The starting design was a nanobody (VHH) modelled against PqqD, the peptide chaperone of pyrroloquinoline quinone biosynthesis, from Actinomycetes.

Target sequence: MDSTDRPRLARHVRMTFCRTRQRHILQRPETVVVLNGSGADILALCDGRHTVAEIVAELGARYGTVPGDEVRRFLTRLVARRCVELTHG

Starting nanobody: EVQLAESGGGLVEPGGSLRLSCAASGRYFSFYDYGWGRQAPGKQRELVATITSKGITNYVDSVKGRFTISRDNAKNTVYLQMNSLKPEDTAVYYCNADLDFLPDDSRSSWGQGTQVTVSS

Here is the predicted structure of the unmutated complex.
């Protein structure tokens, strides 16, 4: 995953808060993906307009230090699950 | 990696209170979820309270209303306020950090533990 990629949630995926699980989830037609930690905050910036570099910078403005490798790992795993799509920037 | 150091355990009478602290070393404290587990003699470790990076808390029924988990991101510290303690709360209490944004990737870390004993 390159720092210039522009991630977004896939068209059939929605992020919502699940009261039963007390966690944010990604809802797909047949499955649910549960999110921990700042995963929901990362995905809230995934609008297809921000690059990965811009997402990391925005999180840095909010949190001071950002685990950029873990952010990329997380997004790469969600691309593999077809929950996130990339557009070339 | 995260290193976790618990403190605040001790001997207390039934009905008493204790406040446990967990100092987390390492970077990125505010990005992760934390929790407290406990292990009583002869029992499996159980997670009793959790707090997400956004401050959302969850408790097992046996401690709900009596225990309060909190976090201070400025101090890289997680707390467990334990009120109305009962003998069945006697256990080693462990701080827990969940280092992954996806739970099925389970990269968690546990501290060394602090003993809590509730006895008359």
């Amino acid at each position: 995953m390159d720092s210039t990629d522009r991630p977004r949630l896939a068209r059939h995926v929605r992020m919502t808060f699940c009261r039963t699980r007390q966690r944010h989830i990604l809802q797909r037609p047949e499955t649910v993906v549960v999110l921990n930690g700042s995963g929901a905050d990362i995905l809230a910036l995934c609008d297809g307009r921000h690059t990965v570099a811009e997402i990391v910078a925005e999180l840095g403005a909010r949190y001071g230090t950002v685990p950029g490798d873990e952010v990329r790992r997380f997004l790469t795993r969600l691309v593999a699950r077809r929950c996130v799509e990339l557009t070339h920037g | 990696e995260v290193q976790l150091a618990e403190s605040g355990g001790g001997l207390v009478e039934p009905g008493g209170s204790l406040r446990l602290s967990c100092a987390a070393s390492g970077r990125y404290f505010s990005f992760y979820d934390y929790g407290w587990g406990r292990q009583a003699p002869g029992k499996q470790r159980e997670l009793v309270a959790t707090i997400t990076s956004k401050g959302i808390t969850n408790y097992v029924d046996s401690v709900k209303g009596r225990f309060t988990i909190s976090r201070d991101n400025a101090k890289n510290t997680v707390y467990l306020q334990m009120n109305s303690l009962k003998p069945e709360d006697t256990a080693v209490y462990y701080c827990n950090a969940d280092l992954d944004f996806l739970p099925d990737d389970s990269r968690s870390s546990w501290g060394q533990g602090t003993q809590v004993t509730v006895s008359s």

Every structure and every effect on binding described here was computed, not measured. Residues are numbered sequentially along each chain, without an antibody numbering scheme.

The nanobody set two phenylalanines against a largely helical face of the target. F31, in CDR1, lay against target S38, Y63, V66 and P67, while F101, in CDR3, reached between target G37, I42 and F74. Around them, binder K54, D100, D104, D105 and R107 formed salt bridges. This design served as the initial running best.

The first mutant, D104R, reversed the charge of a CDR3 aspartate that paired with target R81. The predicted stability of the complex was about the same. The arginine found no lasting partner, which suggested that the original salt bridge contributed little.

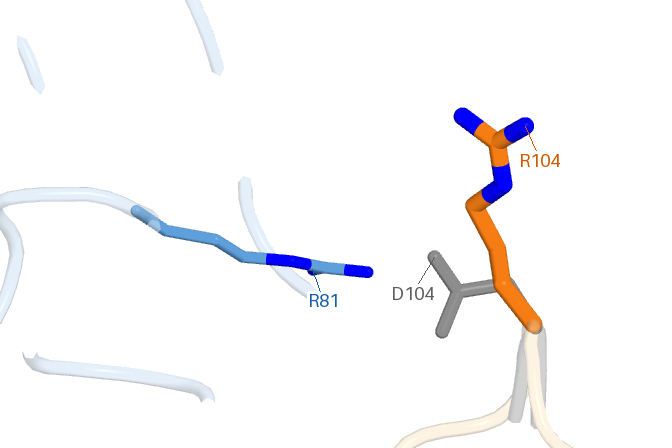
D104R beside target R81, with the old side chain in gray, the new one in orange and the target's residues in blue. Here and below, any dashes link polar atoms that lie close in one sampled model; the text goes by what most predictions agree on, which may be fewer bonds.

Y28I/F101L replaced two aromatic residues with aliphatic ones. Y28, in CDR1, rested on the target's T65–P67 loop, and F101 touched target G37, S38, G39, I42, E70 and F74 while forming a main-chain hydrogen bond with N36. The pair was predicted to be roughly neutral. I28 still covered the loop, and L101 kept the hydrogen bond but packed only against target G37 and F74. A smaller hydrophobic group apparently sufficed at each site.

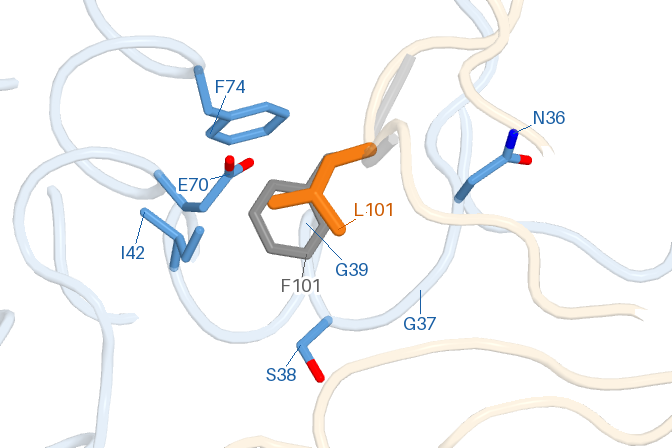
F101L among target N36–G39, I42, E70 and F74.

In Y28H/D100Q, the same tyrosine was changed along with a CDR3 aspartate that bridged to target R73. Again, no appreciable change in stability was predicted. H28 added hydrogen bonds to target T65 and the V66 backbone, while the Q100 backbone bonded to target N36 and F101 ceased to do so. Gains and losses may have cancelled.

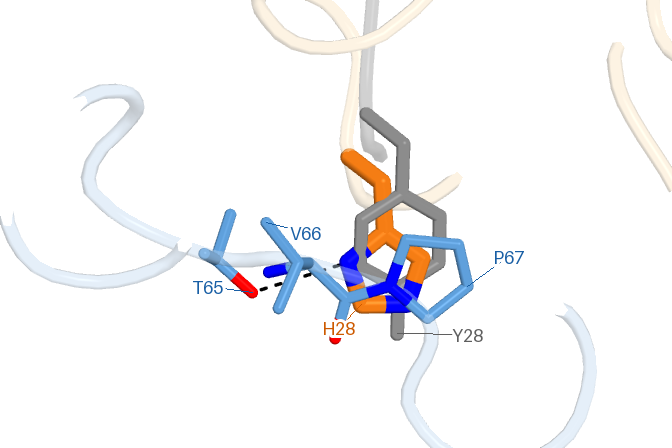
Y28H against target T65, V66 and P67.

R27L altered a CDR1 arginine that only grazed target T65. It was predicted neither to stabilize nor to destabilize the complex. The leucine stayed just as marginal, probably too far out to bury its hydrophobic surface.

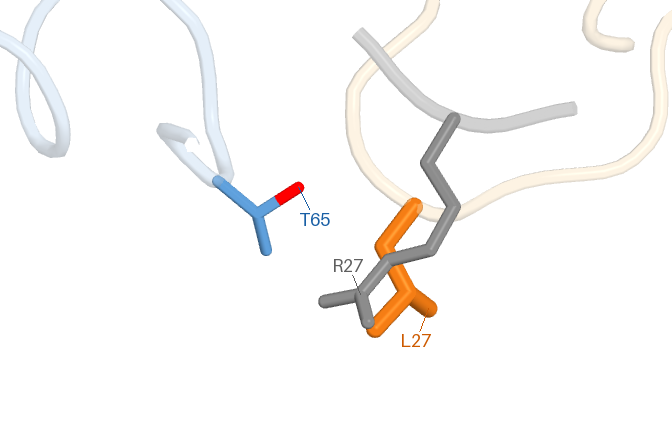
R27L near target T65.

F31H/F101N put polar residues in place of both phenylalanines, the first packed near target Y63 and V66, the second near I42 and F74. This mutant was predicted to destabilize the complex severely. The nanobody could no longer be placed reliably, so no new contacts could be assigned. Loss of hydrophobic packing was the likely cause, though the share of each mutation was unknown.

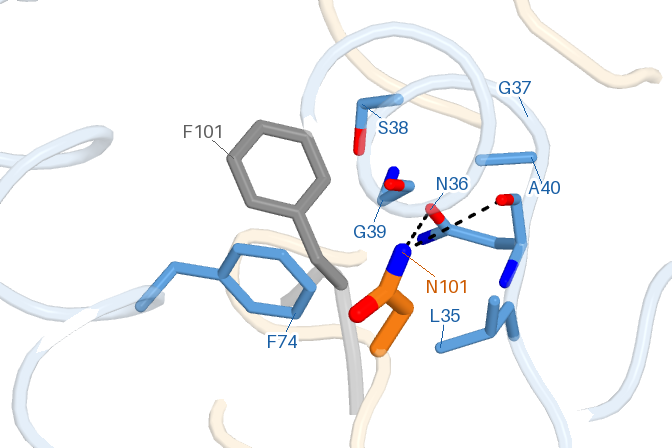
F101N with target L35–A40 and F74.

S30G/L102V trimmed a CDR1 serine that brushed target Y63 and a CDR3 leucine that lay on target F74, R77 and L78. The modelled complex was about as stable as the running best. G30 remained peripheral, V102 retained only target F74, and binder F31 gained contact with target V71. The longer reach of leucine seemed dispensable.

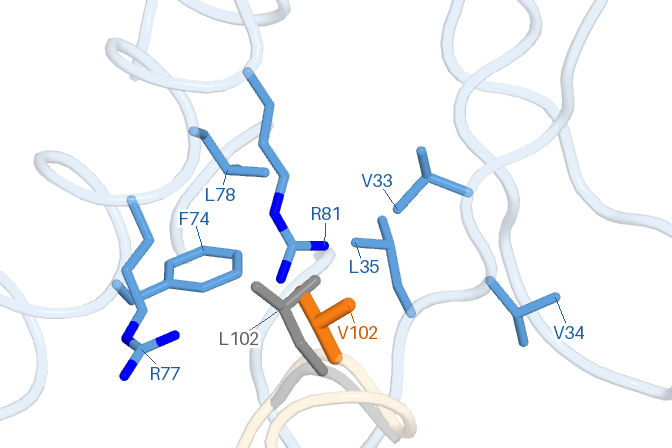
L102V with target V33–L35, F74, R77, L78 and R81.

Y28N/R107L changed the tyrosine on the target's T65–P67 loop and a CDR3 arginine that paired with target E70 while lying near the like-charged R73. Together they were predicted to destabilize the complex. N28 stayed on the loop and bonded to the target V66 backbone, and L107 packed against target R73. Losing the salt bridge may have been costly, as may the smaller nonpolar surface of asparagine, but the two effects were not separated.

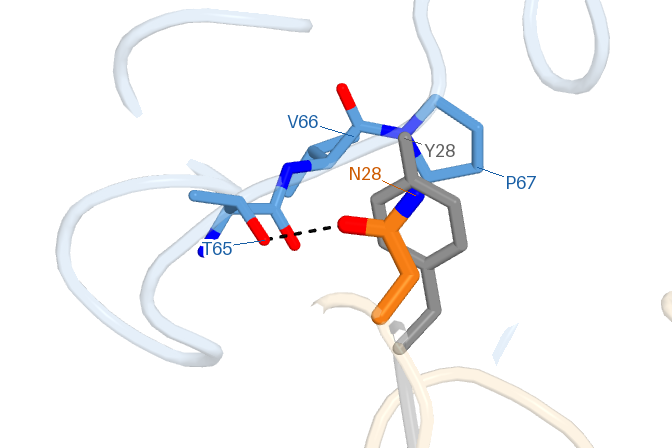
Y28N against target T65, V66 and P67.

Both mutations in F101P/D105E fell in CDR3, at the ring between target G37 and F74 and at an aspartate paired with target R77. Predicted stability hardly moved. P101 preserved the backbone bond to target N36 and the contact with F74, whereas E105 had no persistent partner. Elsewhere, binder D33 gained a salt bridge to target R23, and binder D98 and D100 lost polar contacts. Proline's nonpolar ring may have been an adequate stand-in for phenylalanine.

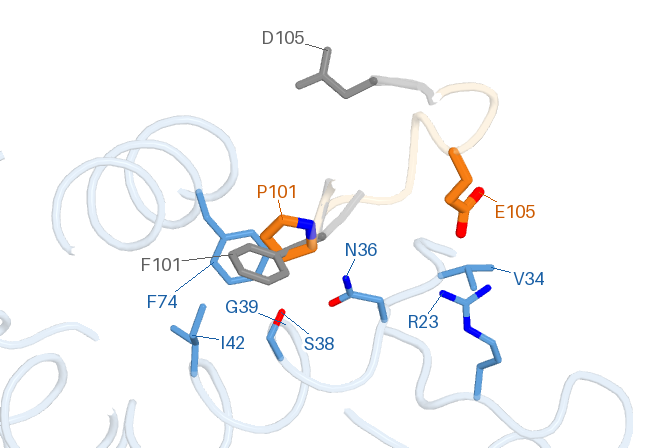
F101P/D105E with target R23, V34, N36, S38, G39, I42 and F74.

D33Q/F101T combined another replacement of that ring with the loss of a CDR1 aspartate that hydrogen-bonded to the backbone of target G37. The prediction was a destabilized complex. No dependable binding geometry emerged. Threonine may have been too polar for the surface around target F74, or glutamine a poor fit against the target backbone.

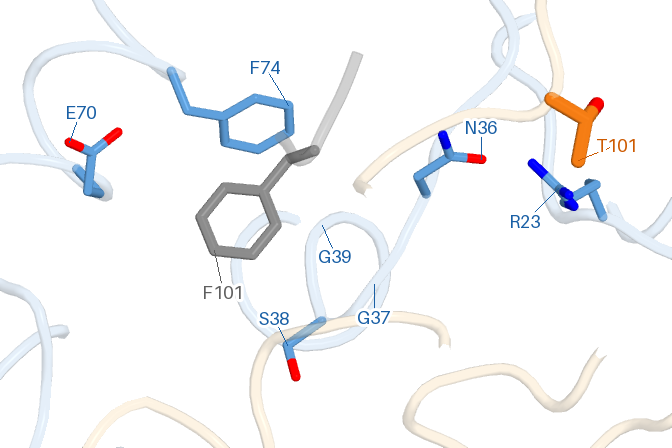
F101T laid onto the earlier design's pose, with target R23, N36–G39, E70 and F74.

F31K/R107S removed the ring lying on target Y63, V66 and P67 and the arginine paired with target E70. A large destabilization was predicted, and the nanobody's position became uncertain. Burying a lysine in a mostly nonpolar site would strip water from its charge, a plausible penalty, although removal of the salt bridge could also have contributed.

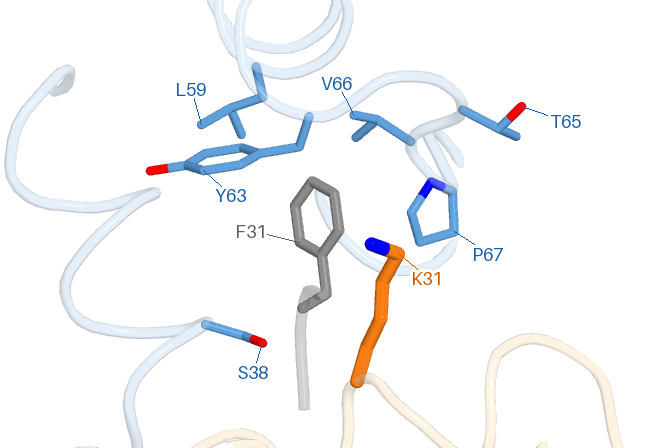
F31K with target S38, L59, Y63 and T65–P67.

D100I exchanged the aspartate that bridged to target R73 for a branched hydrophobic residue. The computed effect on stability was negligible. I100 packed against target E70 and F74, but binder D98 and F101 both lost their hydrogen bonds to target N36. The new packing appeared to come at the expense of polar contacts.

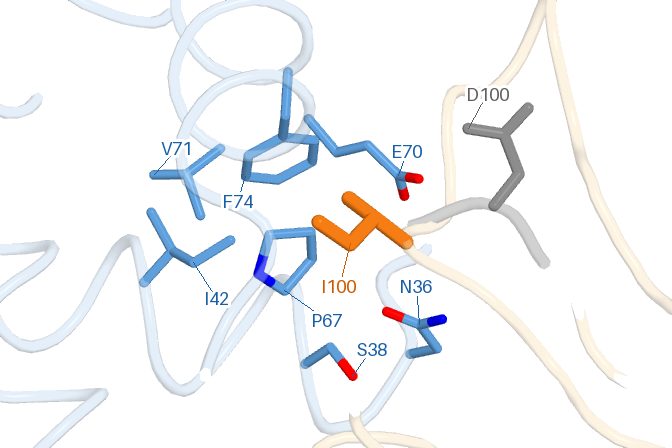
D100I with target N36, S38, I42, P67, E70, V71 and F74.

F31A/K54R cut the ring on target Y63, V66 and P67 back to a methyl group and enlarged a CDR2 lysine paired with target D41. It was predicted to destabilize the complex. A31 hydrogen-bonded to target S38 through its backbone but lost the ring's packing. Because R54 kept the salt bridge and added contact with target H24, the alanine was the likelier cause.

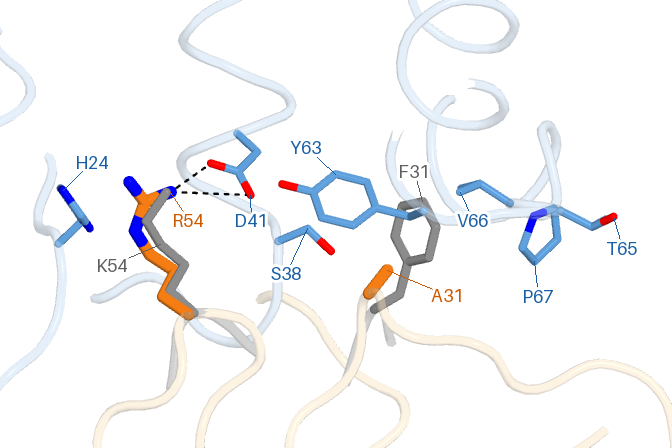
F31A/K54R with target H24, S38, D41, Y63 and T65–P67.

F31T changed only the phenylalanine that touched target S38, Y63, V66 and P67. This single mutation was predicted to destabilize the complex, and it left no trustworthy pose. With no second mutation involved, it indicated that F31 itself mattered, probably because a large nonpolar ring filled a space that threonine could not.

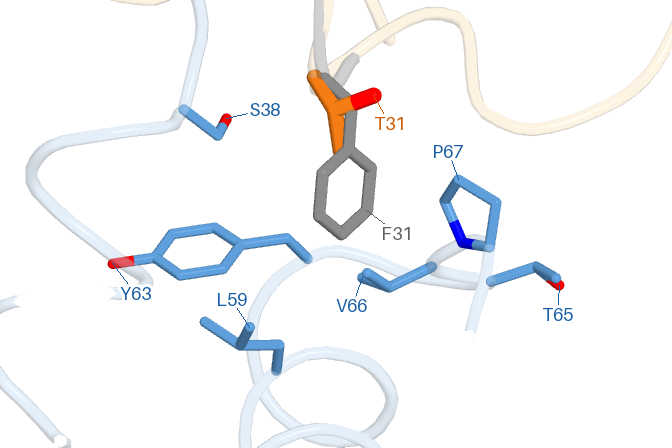
F31T with target S38, L59, Y63 and T65–P67.

F101W enlarged the ring lying among target G37–G39, I42, E70 and F74. The complex was predicted to be less stable. Tryptophan nevertheless kept the earlier contacts and added target V71, while binder D100 lost its salt bridge to target R73. That bridge had been lost in neutral mutants too, so the contacts did not explain the result. The bulkier ring may have crowded the site.

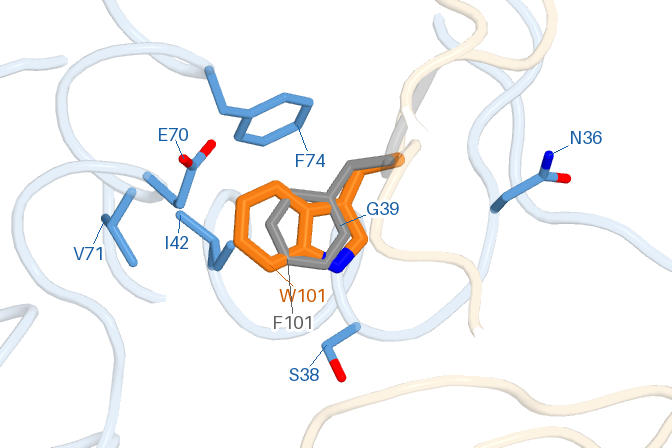
F101W among target N36, S38, G39, I42, E70, V71 and F74.

D105E, now made alone, lengthened the aspartate paired with target R77 by one methylene group. It left the predicted stability essentially unchanged. E105 made no steady contact, and binder D100 again parted from target R73, further evidence that these salt bridges were expendable.

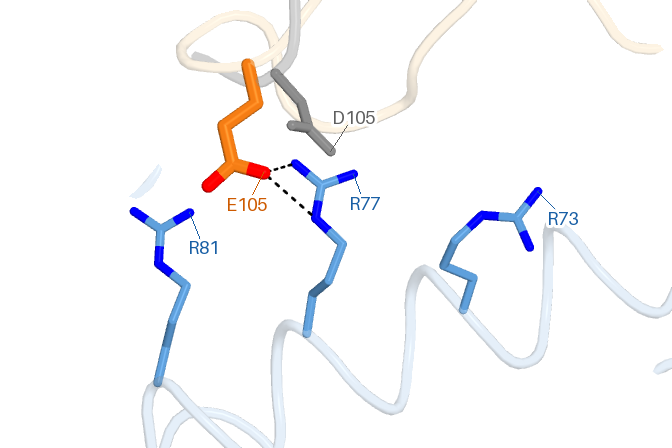
D105E near target R73, R77 and R81.

Y32L replaced a CDR1 tyrosine that made only glancing contact with target P67 and E70. It was predicted to stabilize the complex greatly, and the mutant became the running best. L32 itself merely skimmed target S38, but other contacts shifted. Binder R27 packed against target T65 and binder S53 bonded to target D41, although binder K54 approached the like-charged target R62 and some CDR3 contacts lapsed. These changes did not readily account for so large a gain. Perhaps the smaller side chain let the loops settle more comfortably.

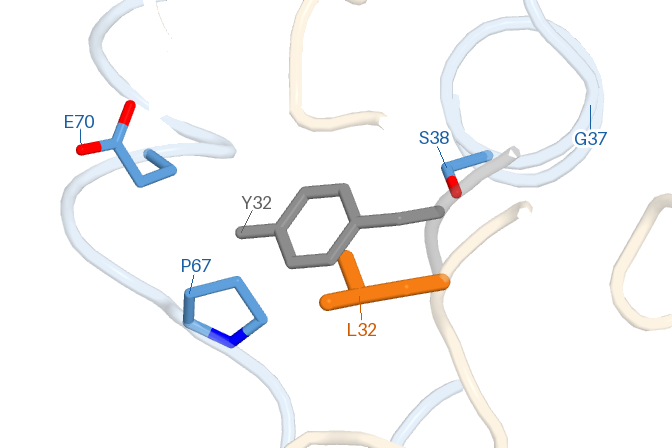
Y32L with target G37, S38, P67 and E70.

T52D/P103A, made on the Y32L background, changed a CDR2 threonine touching target G37 and a CDR3 proline touching target V34. The pair was predicted to stabilize the complex further and was carried forward. D52 stayed on target G37, while A103 packed against target R23 and V34 and formed a main-chain hydrogen bond with the latter. Binder T50 and N58 also engaged target R23, though binder S53 lost its bond to target D41. Alanine has the backbone NH that proline lacks, which could explain the new bond to the target strand, but neither mutation was tested alone.

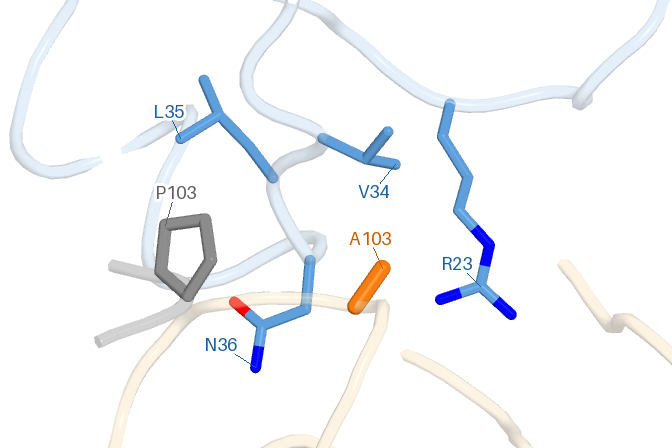
P103A, with the old binder laid onto the new pose, beside target R23 and V34–N36.

S30G/D105E revisited two earlier mutations. In the running best, S30 lightly touched target Y63, and D105 no longer had a steady partner. The combination was predicted to stabilize the complex and became the new running best. G30 was still at the fringe, E105 remained free, and binder S53 lost a hydrogen bond to target Y63, so the contacts offered no explanation. Both mutations had appeared in neutral mutants, suggesting that the benefit depended on their pairing or on the altered background.

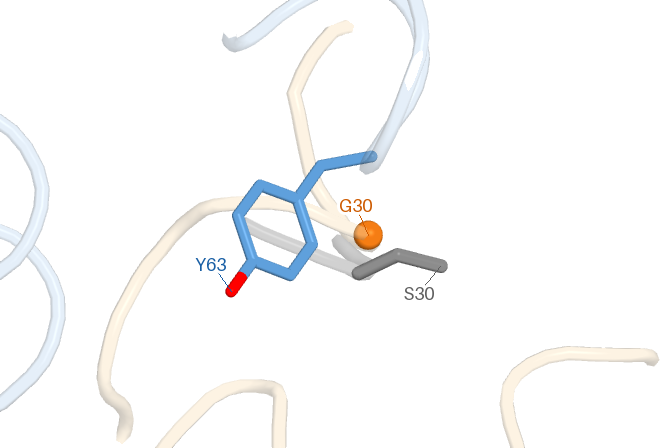
S30G near target Y63.

D33E extended the CDR1 aspartate that now lay against target N36 and bonded to the backbone of target G37 and S38. The complex was predicted to be about as stable as before, and the mutation was not kept. E33 held on to target N36 and G37 and reached R23 to form a salt bridge, but gave up the bond to S38. Even with new hydrogen bonds elsewhere, the exchange seemed to be an even one.

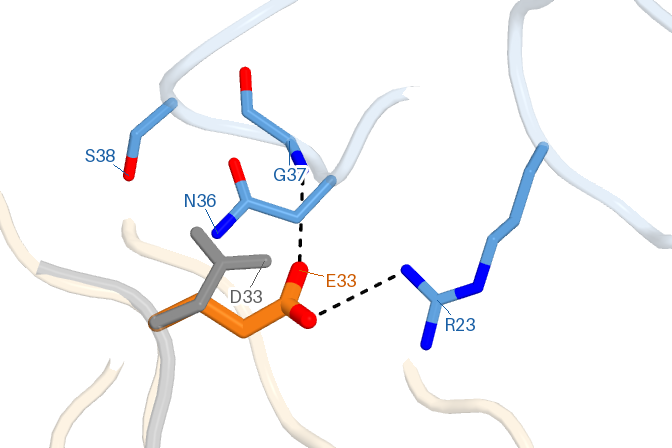
D33E with target R23, N36, G37 and S38.

The best design overall carried S30G/Y32L/T52D/P103A/D105E. Its interface was modelled with confidence, and its complex was predicted to be far more stable than that of the starting design.

Final nanobody: EVQLAESGGGLVEPGGSLRLSCAASGRYFGFLDYGWGRQAPGKQRELVATIDSKGITNYVDSVKGRFTISRDNAKNTVYLQMNSLKPEDTAVYYCNADLDFLADESRSSWGQGTQVTVSS

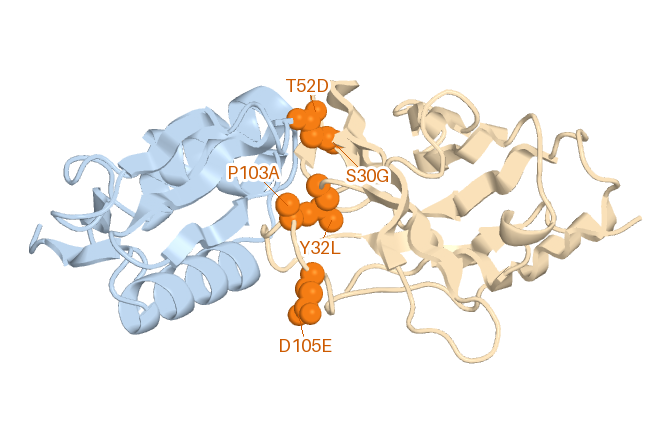
The whole final complex, with the target in pale blue, the binder in pale orange and the side chains that differ from the start as orange spheres.

For this target, the predictions favored two hydrophobic anchors. Binder position 31 did best as phenylalanine, which ended up against target S38, I42, L59, Y63, V66 and P67, and every mutant with a small, polar or charged residue there fared worse. Position 101 suited a nonpolar side chain of moderate size against target F74. Phenylalanine, leucine and proline were accepted, tryptophan was disfavored, and asparagine and threonine appeared only in destabilized double mutants.

Around these anchors, the clearest predicted gain came from leucine in place of tyrosine at binder position 32. The favored design also had alanine at 103, with its backbone bonded to target V34, introduced together with aspartate at 52, and it paired glycine at 30 with glutamate at 105. It retained packing from position 28 onto the target's T65–P67 loop, an acidic residue at 33 facing the target G37 backbone, and a basic residue at 54 facing target D41. Salt bridges to target R73, R77 and R81 seemed to matter little, whereas binder R107 was safer kept, since both double mutants that replaced it were predicted to be less stable. Added contacts alone were a poor guide to predicted stability.